Scientist: Two sequences first. The target is a polymerase nucleotidyl transferase domain-containing protein from Synechocystis: MATSNLFSQFTLADTLTKLRADLEKRYGDRLAKVILFGSQARGEAESTSDVDILVVLKGKVDPVAEINANSNWLSDFCLETEQLVNCLYLSDTDFAHEDTALLKNIRREGILL

The starting binder, a 63-residue minibinder, is: MKEKLLKLIIRLRLKLRKLMKSSEKDDDGGYEWFPDNDNWYIELYILQYYAFLDVVEKKIAEE

Backbone model:
Amino acid sequence: MATSNLFSQFTLADTLTKLRADLEKRYGDRLAKVILFGSQARGEAESTSDVDILVVLKGKVDPVAEINANSNWLSDFCLETEQLVNCLYLSDTDFAHEDTALLKNIRREGILL
Amino acid sequence: MKEKLLKLIIRLRLKLRKLMKSSEKDDDGGYEWFPDNDNWYIELYILQYYAFLDVVEKKIAEE
């Protein structure tokens, strides 16, 4: 908690709490997992580091369509929190079964929100 | 508000430039251990940054 003073108006914890709440509102029961990954999850973040989020959803997911559908909301979120938050969207089936380097890292190092 | 929007645009363009340089690398270190399908995630990040730029630039035009 003491080390979160690198962020301006919102702490990382405040940002993640708001993000999780907003995602629950947007997706409801379809929301399976919200996972922090990347430099923030590894404790290696710098002042300009993004906040990298994997949003795991039940059912079929078109990652491009989800990015486009959420772009207005997420842009407003980033402006309000003054954090650059990136969300990737993936089905729970693909998260469980795909064996890419990124997903291996997320399973190993990611922080479930 | 306009200053915050301009700062975000600058940050997004820098992220895009860095990421597009990485996606243009082939065999010289940037992608040596990436499986073939990890390029998909890089393309999703590029898409997201362009979508952010579009929204932020529209907000500036409205002001």
């Amino acid at each position: 908690m003491a080390t979160s003073n690198l962020f301006s108006q919102f702490t990382l914890a405040d940002t993640l709490t708001k993000l999780r709440a907003d995602l629950e509102k947007r997706y409801g029961d379809r929301l399976a997992k919200v996972i922090l990954f990347g430099s923030q999850a590894r404790g290696e973040a710098e002042s300009t580091s993004d906040v990298d989020i994997l949003v795991v959803l039940k059912g079929k997911v078109d990652p491009v369509a989800e990015i486009n559908a959420n772009s207005n909301w997420l842009s407003d979120f980033c402006l309000e929190t003054e954090q650059l938050v990136n969300c990737l969207y993936l089905s729970d089936t693909d998260f469980a079964h795909e064996d890419t380097a990124l997903l291996k890292n997320i399973r190993r190092e990611g922080i479930l929100l | 508000m306009k200053e915050k929007l301009l700062k975000l645009i600058i940050r997004l363009r820098l992220k895009l430039r860095k990421l597009m340089k990485s996606s243009e690398k082939d065999d010289d270190g940037g992608y040596e251990w990436f499986p073939d399908n990890d390029n998909w995630y890089i393309e999703l990040y590029i898409l997201q940054y362009y979508a952010f730029l579009d929204v932020v630039e529209k907000k500036i035009a409205e002001e």

Scientist: Which part of the target does the binder face, and how does it sit there?

Colleague: The site combines a target helix (Pro63 to Glu80), strand residues Gln83 to Leu90, and nearby loops. It is largely apolar, with acidic residues around it: Asp50, Asp76, Glu82 and Glu98. Two binder helices cover it. On helix 1, Leu5 and Leu8 rest on target Leu79, while Lys4, Arg11 and Lys15 pair with target acids. On helix 2, Leu44 and Leu47 meet target Pro63, Val64 and Ile67, and Lys59 pairs with Asp76. All of this, and every binding effect we discuss, comes from structure-based prediction; nothing here has been measured.

Scientist: The first candidate has Leu12 to Tyr, Trp40 to Leu and Val55 to Tyr. How does it fare?

Colleague: It is predicted to diminish binding, so the starting design remains the template. There, Leu12 lies on target Leu84, Trp40 on Pro63, and Val55 on Ser71, Asn72 and Ser75. With the changes, the model reaches no reliable arrangement of the complex, so no new contacts can be read. Tyr55 may be too bulky for its spot, but the prediction can't separate the three.

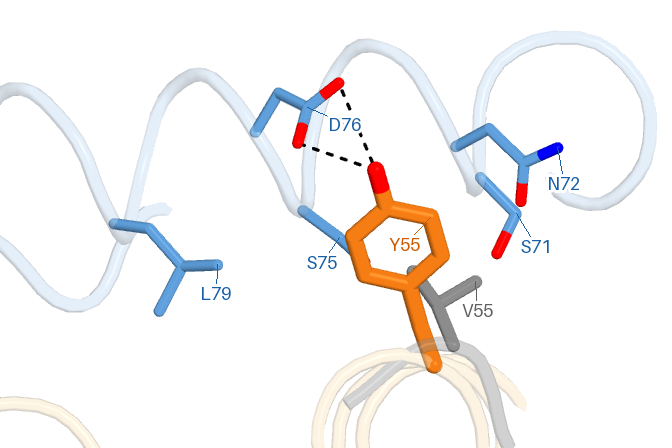
Binder Val55 to Tyr, old side chain gray and new one orange, with target Ser71, Asn72, Ser75, Asp76 and Leu79 in blue. Each close-up shows one of several predicted models, with close polar atoms joined by dashes; only those that persist from model to model count as bonds in the text.

Scientist: Next, three changes on helix 2: Ala51 to Leu, Phe52 to Met and Val55 to Ile.

Colleague: Together they are predicted to boost binding by a large margin, and all three enter the template. Ala51 only grazes target Ser71, whereas Leu51 reaches Ile67, Asn68 and Ser71. Met52 keeps Leu74 and swaps Ser75 and Leu84 for Cys78. Ile55 still covers Ser71 and Asn72. A likely reason is the extra apolar contact with the target helix, though the shares can't be divided.

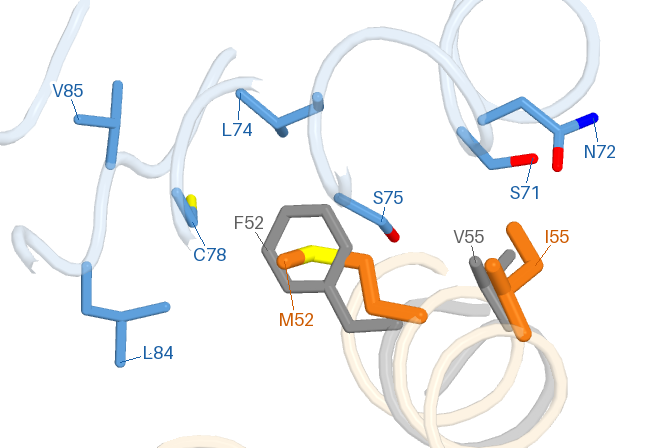
Binder Phe52 to Met and Val55 to Ile, near target Ser71, Asn72, Leu74, Ser75, Cys78, Leu84 and Val85.

Scientist: What about Glu32 to Asp, Trp33 to Val and Tyr49 to Met?

Colleague: This set is predicted to be harmless, neither gain nor loss, and the template stays. Loop residues 32 and 33 have little or no contact before or after. Tyr49, on helix 2, hydrogen-bonds to target Asp50 and Asn86 and lies on Leu84; Met49 only brushes Leu84 and Asn86. Binder Gln48 picks up contacts with Asn86 and Cys87, which may compensate.

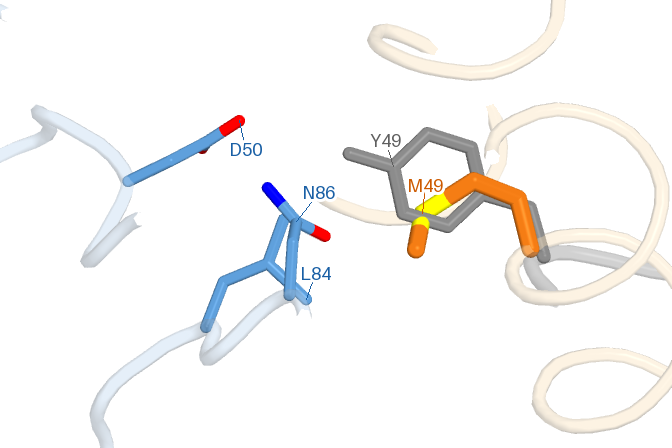
Binder Tyr49 to Met, near target Asp50, Leu84 and Asn86.

Scientist: Now Arg11 to Ile on helix 1, with Glu32 to Arg and Pro35 to Tyr in the loop.

Colleague: Again the prediction is harmless, and the template is unchanged. Arg11 bonds to the backbone of target Thr48, pairs with Asp50 and covers Leu84; Ile11 keeps only a light touch on Leu84. Residue 32 has no steady contact either way. Tyr35, however, lies against target Leu90, Asp94 and Glu98 and hydrogen-bonds to Asp94, where Pro35 had almost nothing. Perhaps that gain offsets the lost charge pairing.

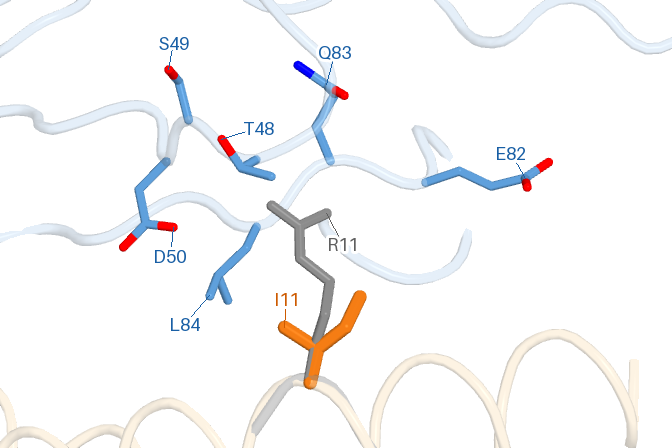
Binder Arg11 to Ile, near target Thr48, Ser49, Asp50, Glu82, Gln83 and Leu84.

Scientist: The next candidate carries Leu47 to Phe, Gln48 to Asn and Met52 to Gln.

Colleague: It is predicted to be very harmful, so none of it is kept. Phe47 holds target Val64 and Ile67 and adds Asn68. Asn48 gives up Leu74 but keeps its bond to the Cys87 backbone and gains one to Asn86. Gln52 bonds to the backbones of Ser71 and Ser75 yet loses Cys78. Elsewhere, Arg11 loses its pairing with Asp50. One plausible cost is a polar Gln replacing Met in an apolar patch; the contacts at 47 and 48 don't explain so large a drop.

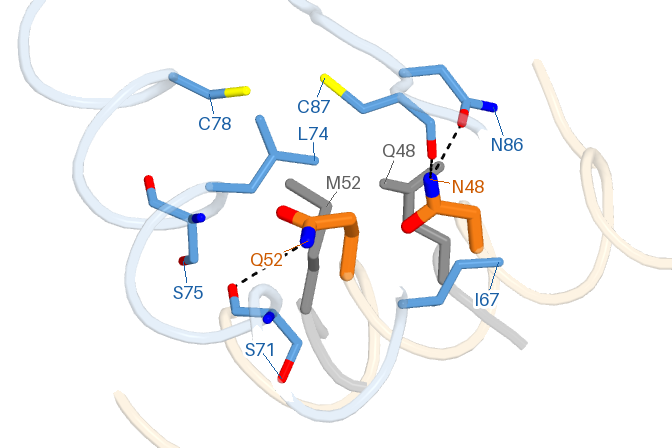
Binder Gln48 to Asn and Met52 to Gln, near target Ile67, Ser71, Leu74, Ser75, Cys78, Asn86 and Cys87.

Scientist: And Lys4 to His, Leu44 to Ala and Ile55 to Leu?

Colleague: Binding is predicted to diminish sharply, and the template stands. His4 still touches target Glu82 but loses the salt bridge and Leu79. Leu44 fills a patch of Pro63, Val64, Ile67 and Leu88, of which Ala44 only grazes the last two. Leu55 keeps Ser71 and Asn72 and adds Ser75. The short Ala44 probably leaves apolar surface uncovered, but His4 may share the blame.

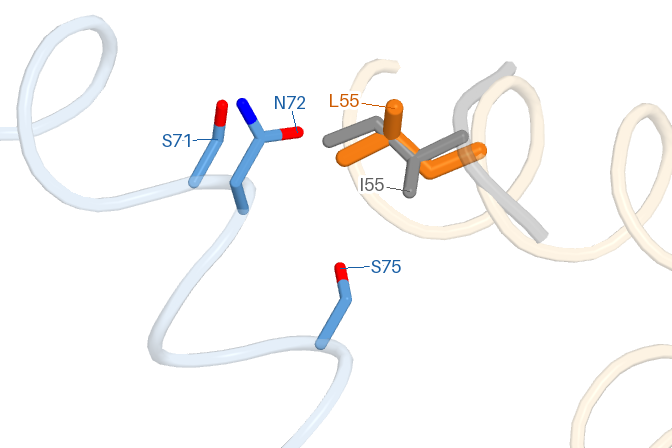
Binder Ile55 to Leu, near target Ser71, Asn72 and Ser75.

Scientist: Then four at once: Leu12 to Gln, Lys15 to Arg, Leu47 to Gly and Gln48 to Glu.

Colleague: The combination is predicted to be very harmful and is dropped. The template has Lys15 paired with target Asp50, Leu47 on Val64 and Ile67, and Gln48 on Ile67 and Leu74 with a bond to the Cys87 backbone. No dependable complex is predicted for the new version, so its contacts are unknown. Gly47 has no side chain to cover Val64 and Ile67, which may matter most, but nothing isolates it.

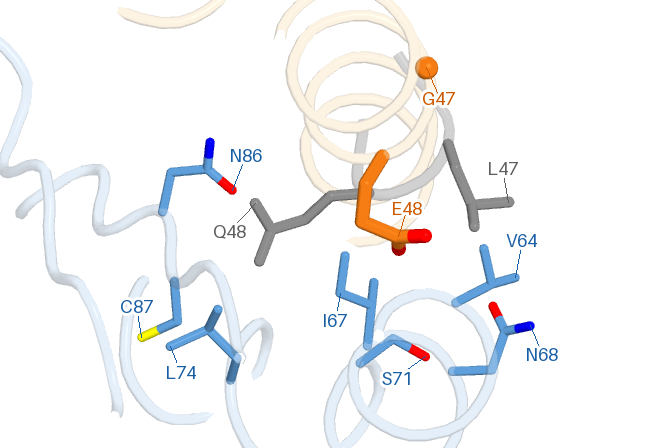
Binder Gln48 to Glu and Leu47 to Gly, near target Val64, Ile67, Asn68, Ser71, Leu74, Asn86 and Cys87.

Scientist: Another four: Leu5 to Phe, Lys15 to Leu, Leu44 to Lys and Gln48 to Val.

Colleague: These are predicted to diminish binding severely, and the template holds. Leu5 had rested on target Leu79, and Leu44 on Pro63, Val64, Ile67 and Leu88. Here too the modelled complex is too uncertain to read. Two changes look costly on simple grounds: Lys44 puts a charge against apolar residues, and Leu15 can't pair with Asp50.

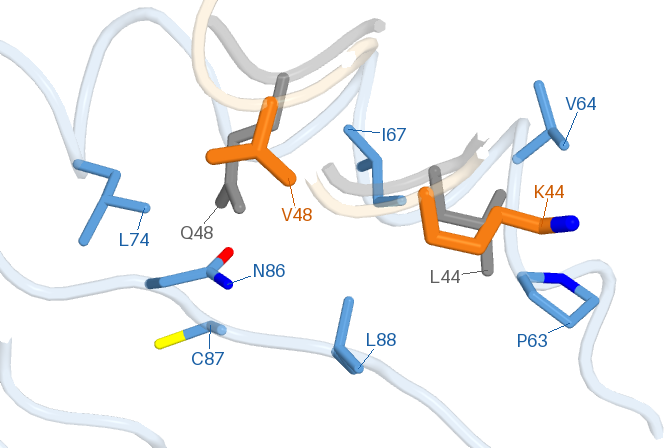
Binder Gln48 to Val and Leu44 to Lys, near target Pro63, Val64, Ile67, Leu74, Asn86, Cys87 and Leu88.

Scientist: What do Leu5 to Met, Asn37 to Gln and Leu44 to Tyr do?

Colleague: They are predicted to be helpful, and all three join the template. Met5 stays on target Leu79. Gln37 now touches Ala101, where Asn37 had no steady contact. Tyr44 covers the same four residues as Leu44, so this patch seems to accept an aromatic ring as well as an aliphatic chain. Binder Trp40 also gains Thr100, Leu102 and Leu103, while Asp38 and Tyr49 each lose a hydrogen bond.

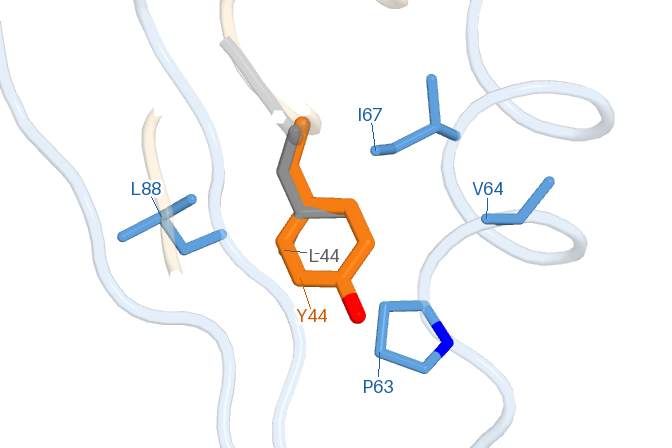
Binder Leu44 to Tyr, near target Pro63, Val64, Ile67 and Leu88.

Scientist: Next come Tyr41 to Asp, Tyr49 to Asn and Lys59 to Arg.

Colleague: A large loss is predicted, so the template keeps its residues. Tyr41 spans target Leu88 and Leu102; Asp41 holds only Leu102. Asn49 keeps the hydrogen bond to Asn86 but no longer covers Leu84. Arg59 still pairs with Asp76, without touching Leu79. The small, charged Asp41 beside leucines is a likely contributor, though the three weren't separated.

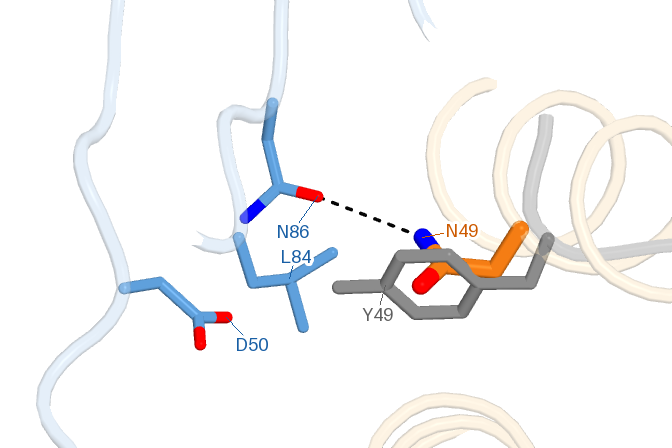
Binder Tyr49 to Asn, near target Asp50, Leu84 and Asn86.

Scientist: How about Lys4 to Met, Leu8 to Ile and Gln48 to Glu?

Colleague: This candidate is predicted to be harmful, and the template remains. Met4 still touches target Glu82 but can't form the salt bridge, and it loses Leu79. Ile8 keeps both Cys78 and Leu79. Glu48 keeps Ile67 and Leu74 and even bonds to the Cys87 backbone. The missing positive charge opposite Glu82 is the clearest loss, although binder Tyr44 and Tyr45 also each drop a contact.

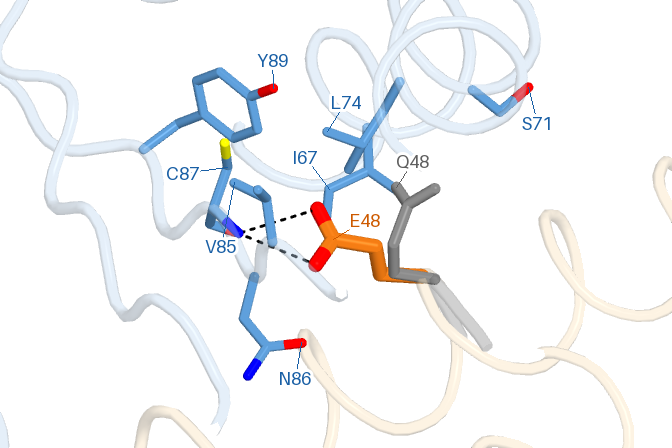
Binder Gln48 to Glu, near target Ile67, Ser71, Leu74, Val85, Asn86, Cys87 and Tyr89.

Scientist: Then Lys15 to Glu, Tyr41 to Trp, Tyr44 to Glu and Val56 to Leu.

Colleague: Binding is predicted to diminish greatly; nothing carries forward. In the template Lys15 pairs with target Asp50, Tyr41 meets Leu88 and Leu102, Tyr44 covers its apolar patch, and Val56 merely brushes Ser75 and Leu79. The new complex can't be modelled with confidence. Charge offers a reasonable guess: Glu15 would face Asp50 with the same sign, and Glu44 would sit among apolar residues.

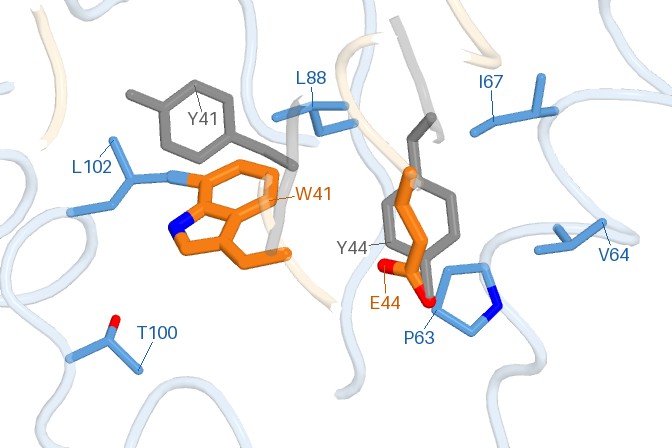
Binder Tyr44 to Glu and Tyr41 to Trp, near target Pro63, Val64, Ile67, Leu88, Thr100 and Leu102.

Scientist: And Leu12 to Phe, Tyr45 to His and Leu47 to Ile?

Colleague: They are predicted to be very harmful as a group, leaving the template as it was. Phe12 lies more firmly on target Leu84. His45 trades the hydrogen bond to Asp52 for one to Asn86. Ile47 only skims Val64 and Ile67, which Leu47 covers well. That weaker apolar contact may contribute, as may Arg11 losing its salt bridge to Asp50.

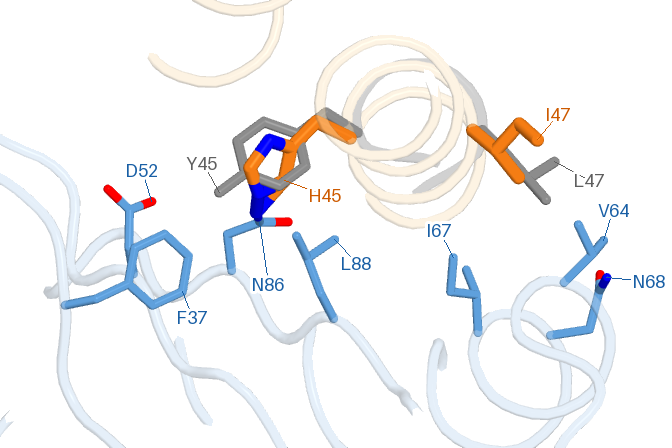
Binder Tyr45 to His and Leu47 to Ile, near target Phe37, Asp52, Val64, Ile67, Asn68, Asn86 and Leu88.

Scientist: Now Met20 to Arg, Gly29 to Ala, Trp40 to Lys and Tyr45 to Glu.

Colleague: The net effect is predicted to be harmless, so the template isn't replaced. Positions 20 and 29 touch nothing on the target. Trp40 gives up Thr100, Leu102 and Leu103, and Lys40 forms a salt bridge with target Glu98. Glu45 keeps Asn86 but loses Leu88 and the bond to Asp52, and lies close to Asp50 and Asp52. The new charge pair and this like-charge crowding may roughly cancel.

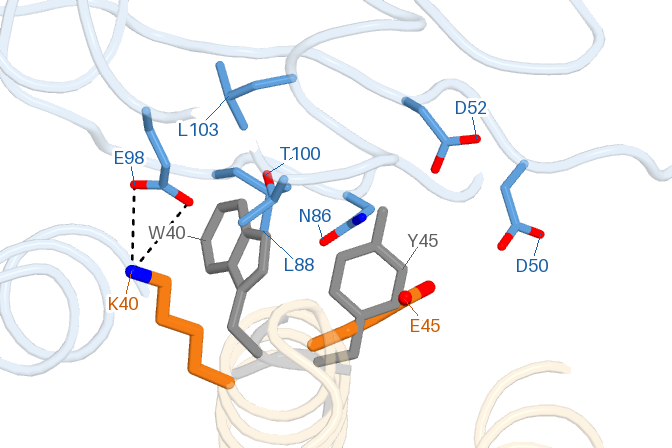
Binder Tyr45 to Glu and Trp40 to Lys, near target Asp50, Asp52, Asn86, Leu88, Glu98, Thr100 and Leu103.

Scientist: A related candidate has Met1 to Ser, Asn39 to Ala, Trp40 to Lys and Tyr45 to Gln.

Colleague: This one is predicted to boost binding, and its four changes enter the template. Residues 1 and 39 have no steady contact before or after. Lys40 again pairs with target Glu98, and binder Tyr41 gains a hydrogen bond to Glu98 and contact with Leu103. Gln45 touches only Asn86, but being neutral it avoids repelling Asp50 and Asp52. That may be why it fares better than Glu45, though the two candidates also differ at non-contacting positions.

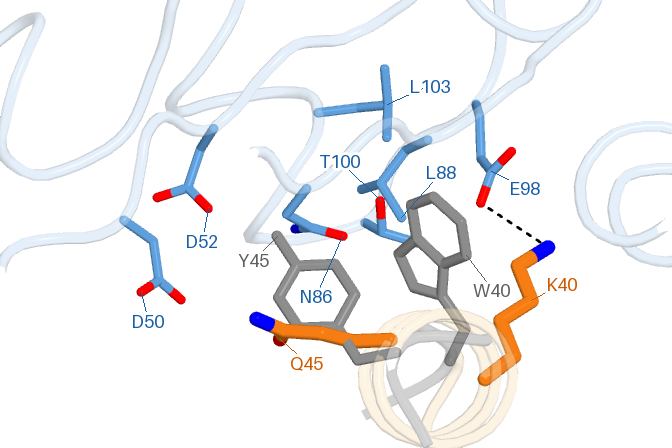
Binder Tyr45 to Gln and Trp40 to Lys, near target Asp50, Asp52, Asn86, Leu88, Glu98, Thr100 and Leu103.

Scientist: What follows from Lys40 to Glu, Gln45 to Ser and Gln48 to Arg?

Colleague: The set is predicted to be harmful, and the template stays. Glu40 loses the salt bridge to target Glu98, and Tyr41 loses its hydrogen bond there. Ser45 no longer reaches Asn86. Arg48 keeps Ile67 and Asn86 but drops Leu74, Cys87 and its hydrogen bonds. Reversing the charge at 40 is a probable cost, shared to an unknown degree with the other two.

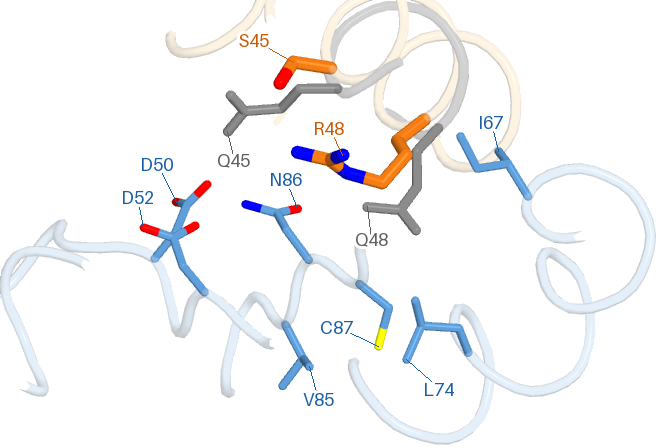
Binder Gln48 to Arg and Gln45 to Ser, near target Asp50, Asp52, Ile67, Leu74, Val85, Asn86 and Cys87.

Scientist: And Leu47 to Ile, Gln48 to Arg and Lys59 to Pro?

Colleague: Binding is predicted to diminish by a wide margin, so the template is kept. It has Leu47 on target Val64 and Ile67, Gln48 bonded to Asn86 and the Cys87 backbone, and Lys59 paired with Asp76. The altered complex has no trustworthy predicted arrangement. Pro59 removes the charge and is generally a poor fit within a helix, so it is a natural suspect, but not an isolated one.

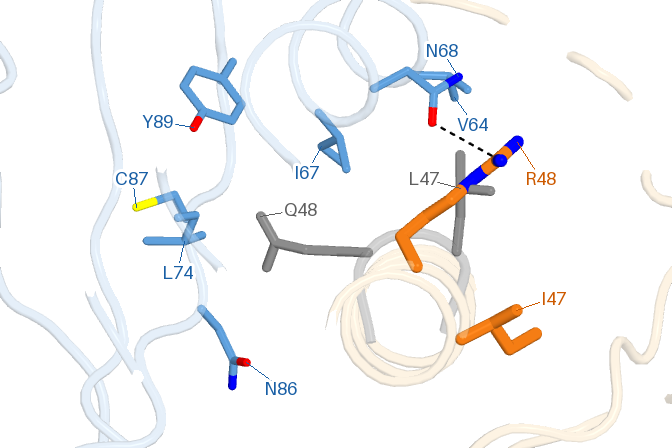
Binder Gln48 to Arg and Leu47 to Ile, near target Val64, Ile67, Asn68, Leu74, Asn86, Cys87 and Tyr89.

Scientist: Which design stands at the end?

Colleague: The one that brought in Ser1, Ala39, Lys40 and Gln45, on top of Met5, Gln37, Tyr44, Leu51, Met52 and Ile55. Its binding is predicted to be far better than the starting design's, and its modelled interface is confident. The final sequence is: SKEKMLKLIIRLRLKLRKLMKSSEKDDDGGYEWFPDQDAKYIEYQILQYYLMLDIVEKKIAEE

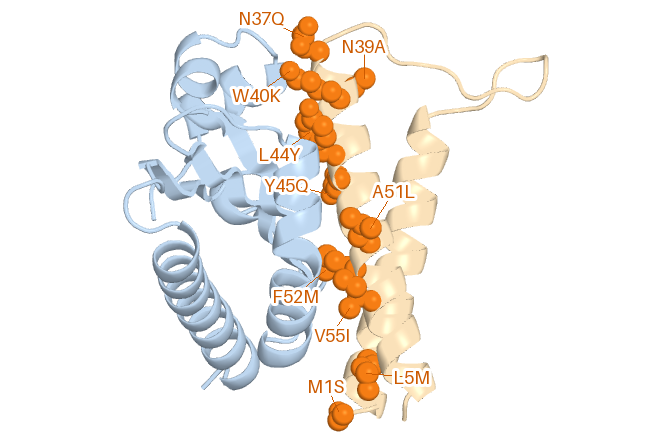
The whole final complex, target pale blue and binder pale orange, with side chains that differ from the start as orange spheres.

Scientist: So what does this target want from a binder?

Colleague: The predictions favor an apolar core on helix 2. Position 44 wants a large apolar or aromatic side chain: Leu and Tyr both serve, while Ala, Lys and Glu appear only in harmful sets. Leu suits 47; Phe, Ile and Gly all came with losses. Leu51, Met52 and Ile55 arrived together in a strongly helpful set, so their shares are unknown.

Around that core, the predictions favor positive charge facing the target's acids: Lys4 to Glu82, Lys15 to Asp50, Lys40 to Glu98 and Lys59 to Asp76. Charge alone may not suffice, since Arg at 15 and at 59 also fell in harmful sets. Gln48 and Tyr41 look worth keeping, as every replacement tried accompanied a loss. Positions 11 and 49 seem more forgiving, because Ile11 and Met49 sat in harmless sets.

What to avoid is charge or small side chains against the apolar patch, and negative charge near Asp50 or Glu98. Most changes were tested in groups, so these are leanings to check one at a time, not settled rules.